# Editing a minibinder against a DUF2147 domain-containing protein

Target, a DUF2147 domain-containing protein: MRRFFRLFIMAGALGAMIAPAMASPEGVWELETRDTRFQLELCGDGTQVCGQLVWLSDDEYNKQYQPYLNTPMADRLRPDGANRWKGEMQLFGHKLAGTLTQRSQDHMTLQGCAFLVVCKTYEMYRK

Starting minibinder: QNNLVPTDEQLREIVRSLSAKMGPEEAKEFLRALSDEELATVLAVFPLPQSPEAVEAFKKAIA

Predicted structure:
């Protein structure tokens, strides 16, 4: 009596080697006005975003902001979707409700709101 | 150009933006109720200068 064992080889064992990669928010980001740069990094539990003001262009307008160089602008912004973070931000000593949305590897939007209703969206590009 | 005081058009744009959310008289009443420091925070959002002179110009624009 010959026994034949049918071996089913699961061809899908390595089919999910790479999950869809989210673009990392970490790095230096410059406002589209080319006068301000923030450094973003992952912080807290490793999913949160911290940011620091790291550069200001050398012009008359930015002299008033020089004291804020190398100070935090965002602290532990919490995930709110795959490429979106929310929390409190500080811009030039003012507390704002902040939302970062990463649009691509090299493009991010920052929305800052005062009093929930006074909002502006900033376009930023990776340096 | 002096960037220490926003232009009248920049200040009107703030009021217009807020008016779209709550109505024109309500927007001015909201802004008139803000302290000098709170008005400076509104200016920072855009961003515009937040000097005492800028705050005074804003108060005049919303008077």
């Amino acid at each position: 009596m010959r026994r034949f064992f049918r071996l089913f080889i699961m061809a899908g064992a390595l089919g999910a080697m790479i999950a869809p990669a989210m673009a990392s928010p970490e790095g230096v980001w410059e406002l589209e006005t080319r006068d301000t740069r923030f450094q973003l990094e992952l912080c807290g539990d490793g999913t949160q975003v911290c940011g620091q003001l790291v550069w200001l262009s050398d012009d008359e307008y930015n002299k008033q902001y020089q004291p804020y160089l190398n100070t935090p602008m965002a602290d532990r912004l919490r995930p709110d979707g795959a490429n979106r973070w929310k929390g409190e931000m500080q811009l030039f000593g003012h507390k704002l409700a902040g939302t970062l949305t990463q649009r691509s590897q090299d493009h991010m939007t920052l929305q800052g709101c005062a009093f929930l209703v006074v909002c502006k969206t900033y376009e930023m590009y990776r340096k | 150009q002096n960037n220490l005081v926003p232009t009248d058009e920049q200040l009107r744009e703030i009021v217009r933006s807020l008016s779209a959310k709550m109505g024109p008289e309500e927007a001015k009443e909201f802004l008139r109720a803000l302290s000098d420091e709170e008005l400076a925070t509104v200016l920072a959002v855009f961003p515009l200068p937040q000097s005492p002179e800028a705050v005074e110009a804003f108060k005049k624009a919303i008077a």

All structures and effects on binding described here were predicted by computer, not measured in a laboratory.

## Variant 1: Thr41→Ser, Val45→Phe, Pro47→Gly

In the starting binder, Thr41 hydrogen-bonded to target His94, Val45 nestled among target Leu96, Ala114, Cys119 and Lys120, and Pro47 touched target Tyr122. The modelled interaction got weaker with these edits, leaving the starting design as the baseline. No reliable binding arrangement emerged. Phenylalanine may have crowded the valine's site, though either other edit could have contributed.

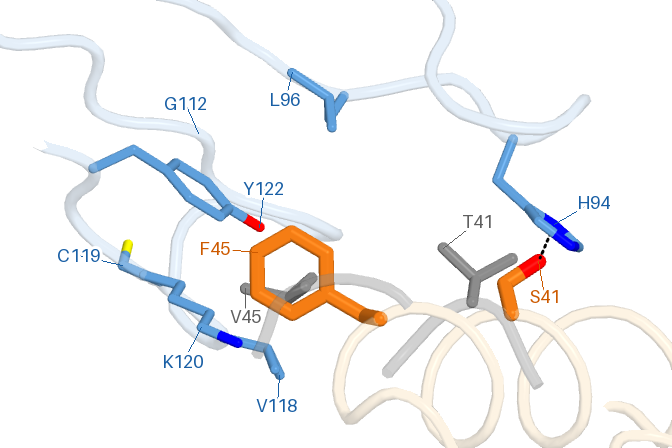
Val45→Phe and Thr41→Ser, with old side chains gray, new ones orange, and target residues including His94, Leu96 and Tyr122 blue. Dashes in these pictures mark polar contacts in a single prediction; only those that persist from model to model count as bonds in the text.

## Variant 2: Lys21→Leu, Ala40→Leu

Binder Lys21 hydrogen-bonded to the backbone of target Val117, while Ala40 grazed target His94. The pair of edits was computed to be unfavorable and was dropped. The binder's placement was uncertain, but leucine's side chain cannot donate a hydrogen bond, which may explain part of the cost.

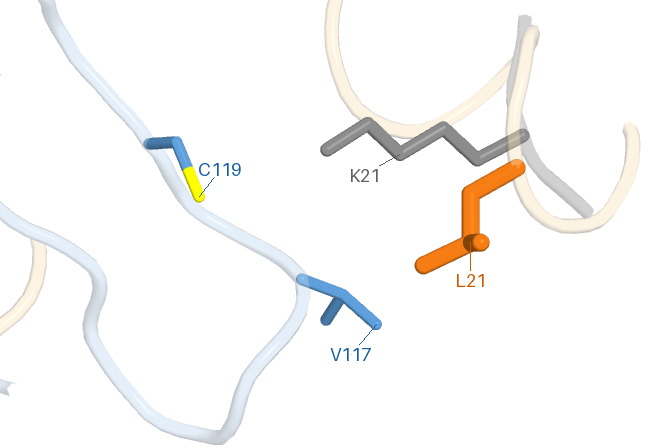
Lys21→Leu, overlaid on the baseline pose, with target Val117 and Cys119.

## Variant 3: Pro47→Ala

Pro47, just past the binder's third helix, rested against target Tyr122. With alanine there, the modelled interaction got much stronger, and this variant became the baseline.

Ala47 kept the packing and added a backbone hydrogen bond to Tyr122. Proline lacks a backbone NH and restricts the chain's shape, so replacing it probably let the loop pair with the target. Elsewhere, binder Gln50 gained a hydrogen bond to target His94, and Phe46 lost contact with target Val118.

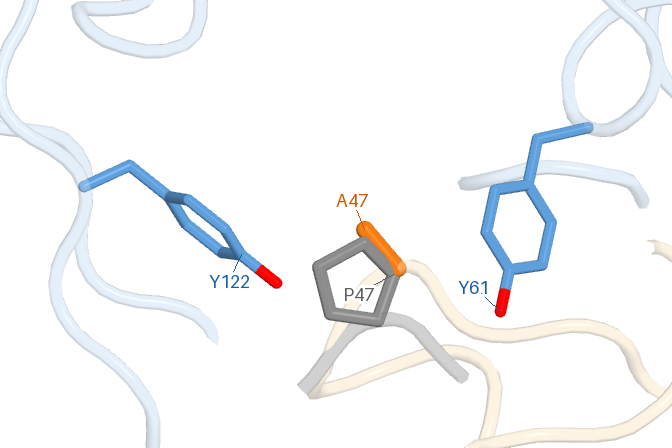
Pro47→Ala beside target Tyr61 and Tyr122.

## Variant 4: Phe46→Tyr

Phe46, ending the binder's third helix, lay against target Lys120. Adding a hydroxyl was computed to be roughly neutral, so the baseline stayed. Tyr46 kept that contact and hydrogen-bonded to the backbone of target Cys119. The new bond may only have repaid the cost of taking both partners out of water.

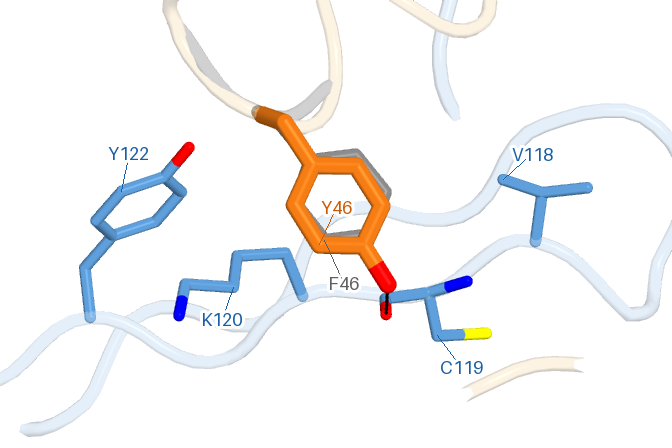
Phe46→Tyr with target Val118, Cys119, Lys120 and Tyr122.

## Variant 5: Glu13→Phe, Phe30→Lys

Glu13, in the binder's first helix, had no steady partner on the target, whereas Phe30, in the second, touched target Val117. This variant was expected to be a much weaker binder and was discarded. It could not be placed with confidence. Putting a charge into a hydrophobic contact was a plausible cause, although neither edit was tried alone.

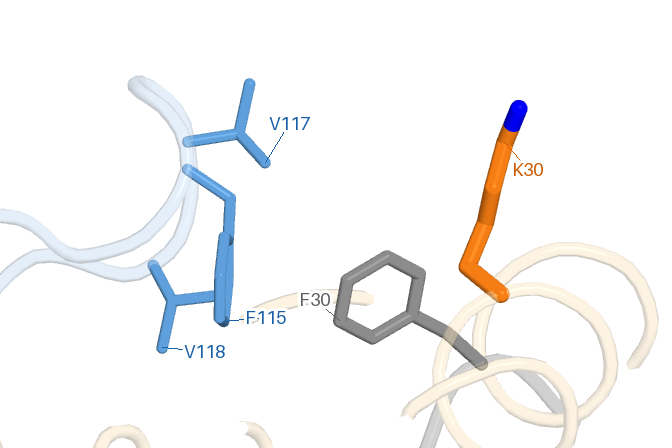
Phe30→Lys near target Phe115, Val117 and Val118.

## Variant 6: Thr41→Asn, Pro49→His

Binder Thr41 hydrogen-bonded to target His94 and touched target Phe115, and Pro49 leaned on target Tyr61. The modelled interaction got much weaker, and neither edit was kept. No dependable structure resulted. Asparagine can hydrogen-bond but has a different reach and lacks threonine's methyl group, so it may have fitted poorly; losing proline may also have loosened the loop.

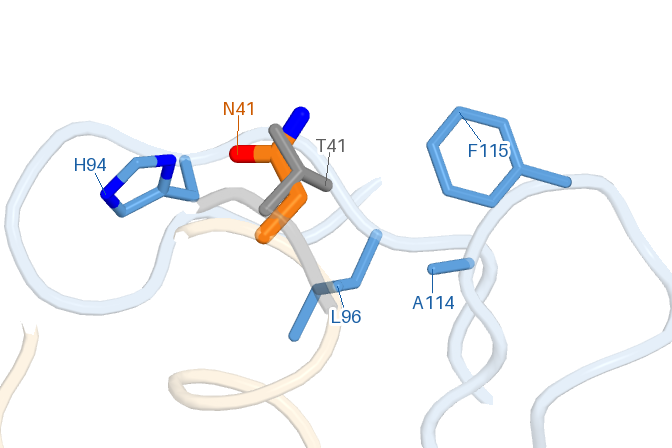
Thr41→Asn with target His94, Leu96, Ala114 and Phe115.

## Variant 7: Phe46→Tyr, Gln50→Pro

Binder Phe46 touched target Lys120, and the loop residue Gln50 hydrogen-bonded to target Tyr65 and His94. Together the edits were computed to be favorable, and both entered the baseline.

Tyr46 again bonded to the backbone of target Cys119, while Pro50 packed against the two rings that glutamine had hydrogen-bonded to. Because Phe46→Tyr alone had been neutral, the gain pointed to Pro50, by itself or with the tyrosine. Proline sits well against aromatic rings and may also have steadied the loop.

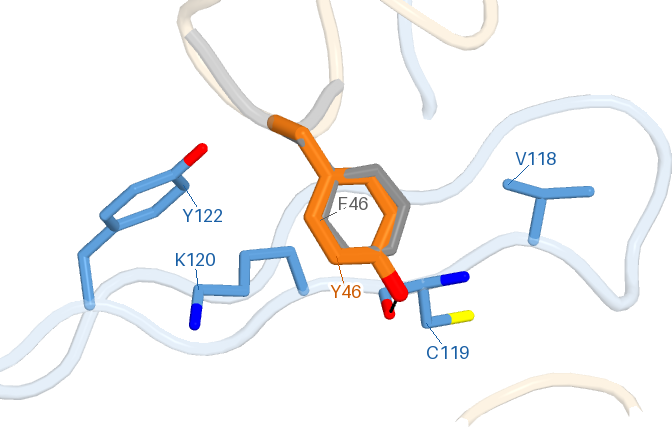
Phe46→Tyr alongside target Val118, Cys119, Lys120 and Tyr122.

## Variant 8: Glu38→Tyr, Ala47→Ser

Glu38, in the binder's third helix, lay against target Phe115. Binder Ala47 touched target Tyr122 and made backbone hydrogen bonds to it and to target Tyr61. A weaker binder was expected from these edits, so the baseline held. Tyr38 still touched Phe115, and Ser47 added a side-chain bond to Tyr122 but lost the backbone bond to Tyr61. That exchange, or tyrosine's bulk, may have been costly.

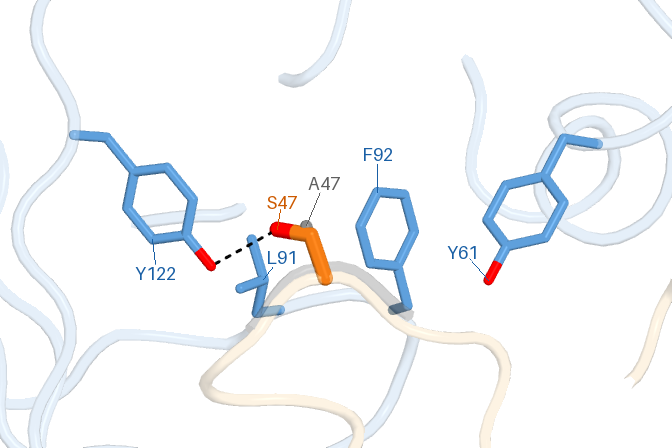
Ala47→Ser with target Tyr61, Leu91, Phe92 and Tyr122.

## Variant 9: Glu38→Asp

This edit shortened binder Glu38, which touched target Phe115, while preserving its charge. The modelled interaction was essentially unchanged, and glutamate stayed. Asp38 still reached Phe115, suggesting that the exact length of this side chain mattered little.

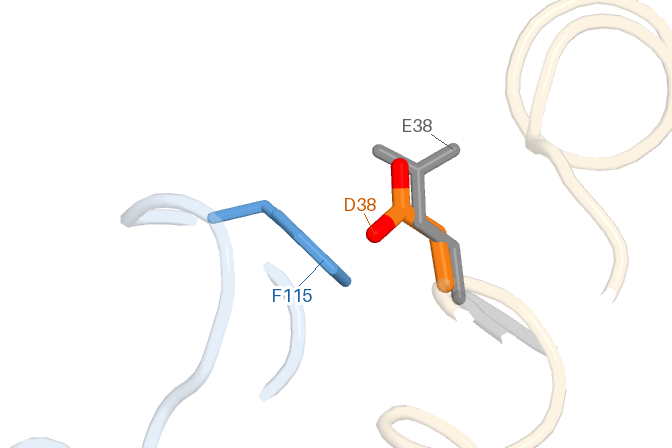
Glu38→Asp beside target Phe115.

## Variant 10: Leu34→Ile, Ala47→Leu, Leu48→Gly

In the binder's loops, Leu34 brushed target Phe115, Ala47 sat against target Tyr122, and the Leu48 backbone hydrogen-bonded to target Tyr65. The combination was computed to be strongly unfavorable and was set aside. Its placement was too uncertain to reveal contacts. Leucine may have been too large for position 47, and glycine may have made the loop too flexible.

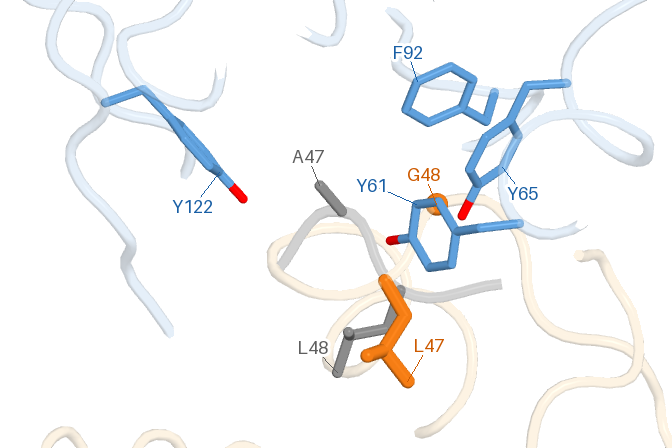
Ala47→Leu and Leu48→Gly, overlaid on the baseline pose, with target Tyr61, Tyr65, Phe92 and Tyr122.

## Variant 11: Leu48→Val, Ser51→His

Binder Leu48 bonded through its backbone to target Tyr65, while Ser51 made no lasting contact. Here the modelled interaction got weaker, and the baseline stood. Val48 lost that bond and only grazed target Phe92, and His51 scarcely reached target Gln64. Binder Pro50 left target His94 and met Phe92, which suggested that the loop had settled into a less suitable position.

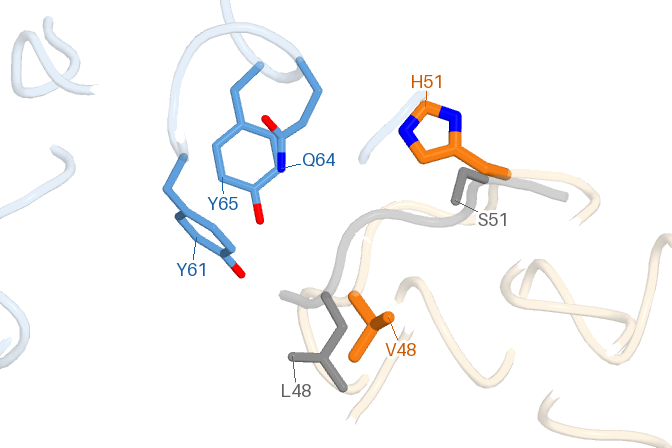
Leu48→Val and Ser51→His near target Tyr61, Gln64 and Tyr65.

## Variant 12: Leu18→Glu, Glu37→Thr, Glu38→Gln

Leu18, in the binder's first helix, covered target Val117 and Val118. Binder Glu37 skimmed target His94, and Glu38 touched target Phe115. The variant was expected to bind far more weakly and was not kept. No trustworthy complex was predicted. Forcing a negative charge against two valines was the likeliest problem, though the edits were not separated.

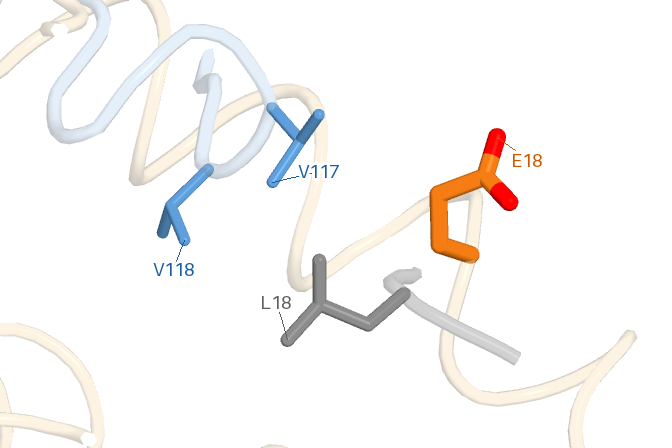
Leu18→Glu, overlaid on the baseline pose, with target Val117 and Val118.

## Variant 13: Leu4→Ile, Pro50→Ser

Near the binder's N-terminus, Leu4 lightly touched target Gln64, while Pro50 lay against target Tyr65 and His94. These edits were computed to be unfavorable and were dropped. Ile4 met target Tyr61, but Ser50 hardly reached His94, and binder Tyr46 lost its bond to target Cys119. The result fitted the idea that proline supplied useful packing, without ruling out a cost from Ile4.

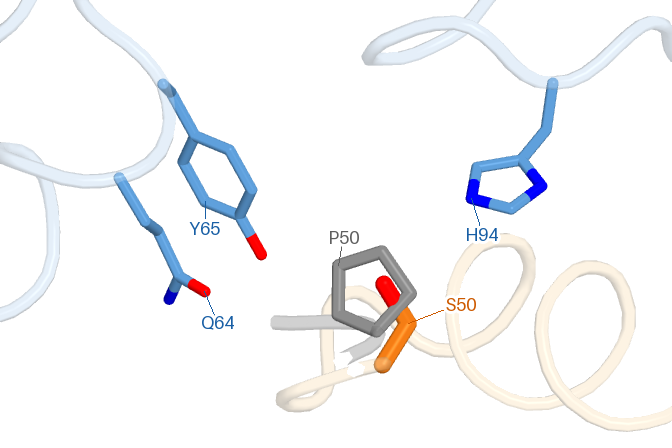
Pro50→Ser with target Gln64, Tyr65 and His94.

## Variant 14: Lys21→Phe

Binder Lys21 donated a hydrogen bond to the backbone of target Val117. With this single edit the modelled interaction got much weaker, so lysine stayed. Phe21 made only glancing contact with Val117, and binder Leu48 lost its bond to target Tyr65. Like leucine earlier, phenylalanine offered no side-chain donor, suggesting that this position needed a polar group despite its hydrophobic surroundings.

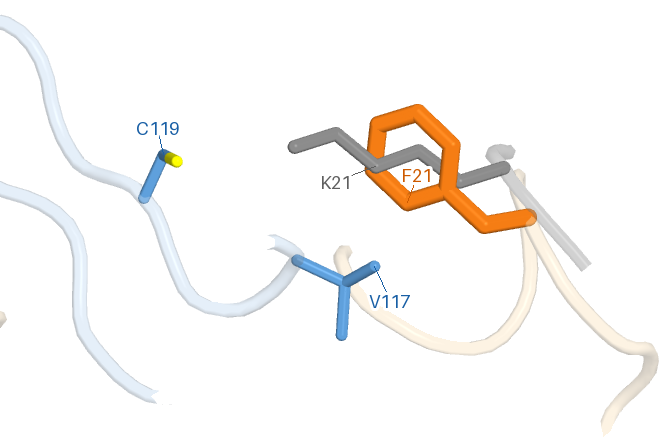
Lys21→Phe beside target Val117 and Cys119.

## Variant 15: Glu37→Tyr, Thr41→Met, Pro49→Gln

Binder Glu37 grazed target His94, Thr41 hydrogen-bonded to it, and Pro49 touched target Tyr61 and Gln64. The set was computed to be highly unfavorable, leaving the baseline in place. Tyr37 packed against His94 and Met41 against target Ala114 and Phe115, but the hydrogen bond was gone, and Gln49 only brushed Gln64. The added packing apparently could not replace what threonine and proline had provided.

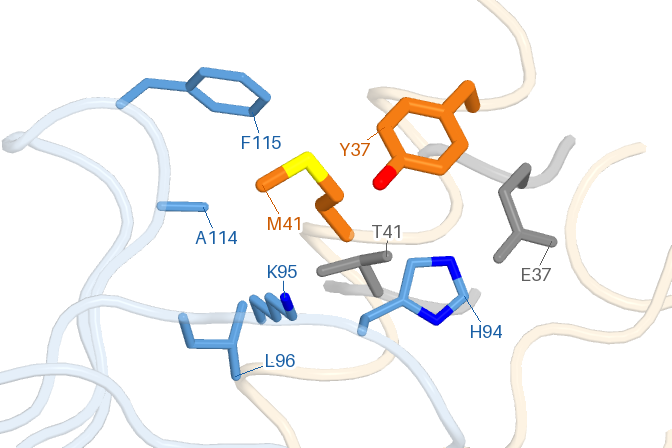
Thr41→Met and Glu37→Tyr with target His94, Lys95, Leu96, Ala114 and Phe115.

## Variant 16: Ala40→Asp

Ala40, in the binder's third helix, only just reached target His94. The aspartate variant was expected to be a weaker binder, so alanine remained. Asp40 touched His94 just as lightly, while binder Pro50 lost contact with it and Leu48 lost its bond to target Tyr65. The contacts at position 40 itself did not explain the result.

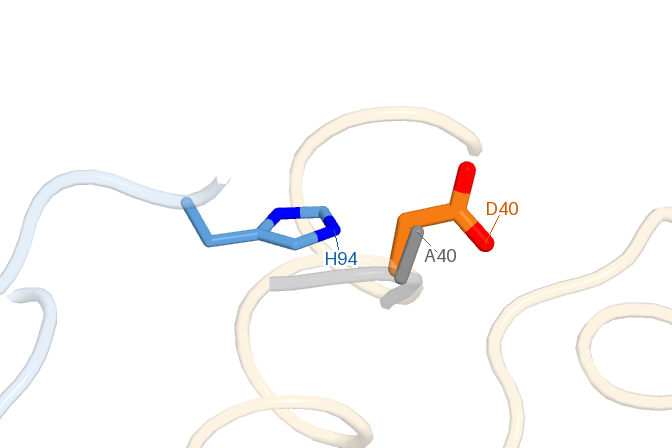
Ala40→Asp beside target His94.

## Variant 17: Ser17→Asp, Leu34→Lys, Ala61→Leu

Binder Ser17 and Leu34 made marginal contacts with target Cys119 and Phe115, respectively, and Ala61, in the fourth helix, had no steady partner. The modelled interaction got stronger, and all three edits joined the baseline.

Lys34 packed against Phe115, while neither Asp17 nor Leu61 held a target contact. Binder Pro50 gained contact with target Phe92, and Leu48 lost its bond to target Tyr65, so that bond was apparently dispensable. Lysine's long chain and positive charge can suit an aromatic ring, but the other edits may have helped through the binder's own fold.

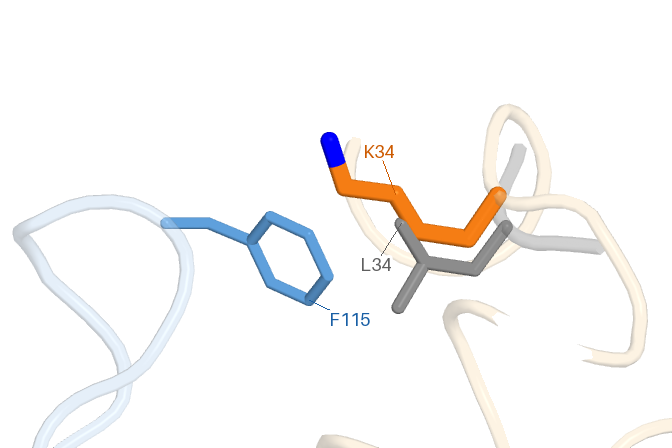
Leu34→Lys beside target Phe115.

## The resulting design

Variant 17 was the best design overall: QNNLVPTDEQLREIVRDLSAKMGPEEAKEFLRAKSDEELATVLAVYALPPSPEAVEAFKKLIA

It carried Ser17→Asp, Leu34→Lys, Phe46→Tyr, Pro47→Ala, Gln50→Pro and Ala61→Leu, and was expected to be a much stronger binder than the starting design. Its confidently predicted interface also included a salt bridge between binder Glu13 and target Lys120.

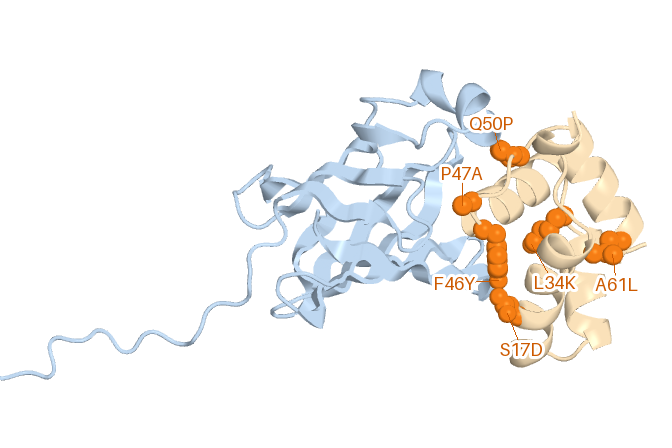
The whole final complex, with the target pale blue, the binder pale orange and side chains that differ from the start as orange spheres.

## What this target wants from a binder

The predictions favored hydrophobic cover for target Phe115, Val117 and Val118, supplied by binder Leu18, Phe30 and Val42, with compact Val45 beside target Leu96 and Ala114. They also favored polar side chains at two binder positions: Lys21 for the backbone of target Val117, and Thr41 for target His94.

In the loop after the third helix, the clearest predicted gain came from alanine at position 47, whose backbone could hydrogen-bond to target Tyr122. Proline appeared to suit position 50, against target Phe92 and His94. Binder position 38 accepted either acidic residue, position 46 accepted phenylalanine or tyrosine, and Lys34 was favored as part of a group of edits.

The predictions argued against replacing binder Lys21 with a hydrophobic residue or Ala40 with aspartate. Less certainly, because these edits came with others, they disfavored charge at positions 18 and 30, bulk at 45 and 47, and replacing Thr41, Leu48 or Pro49.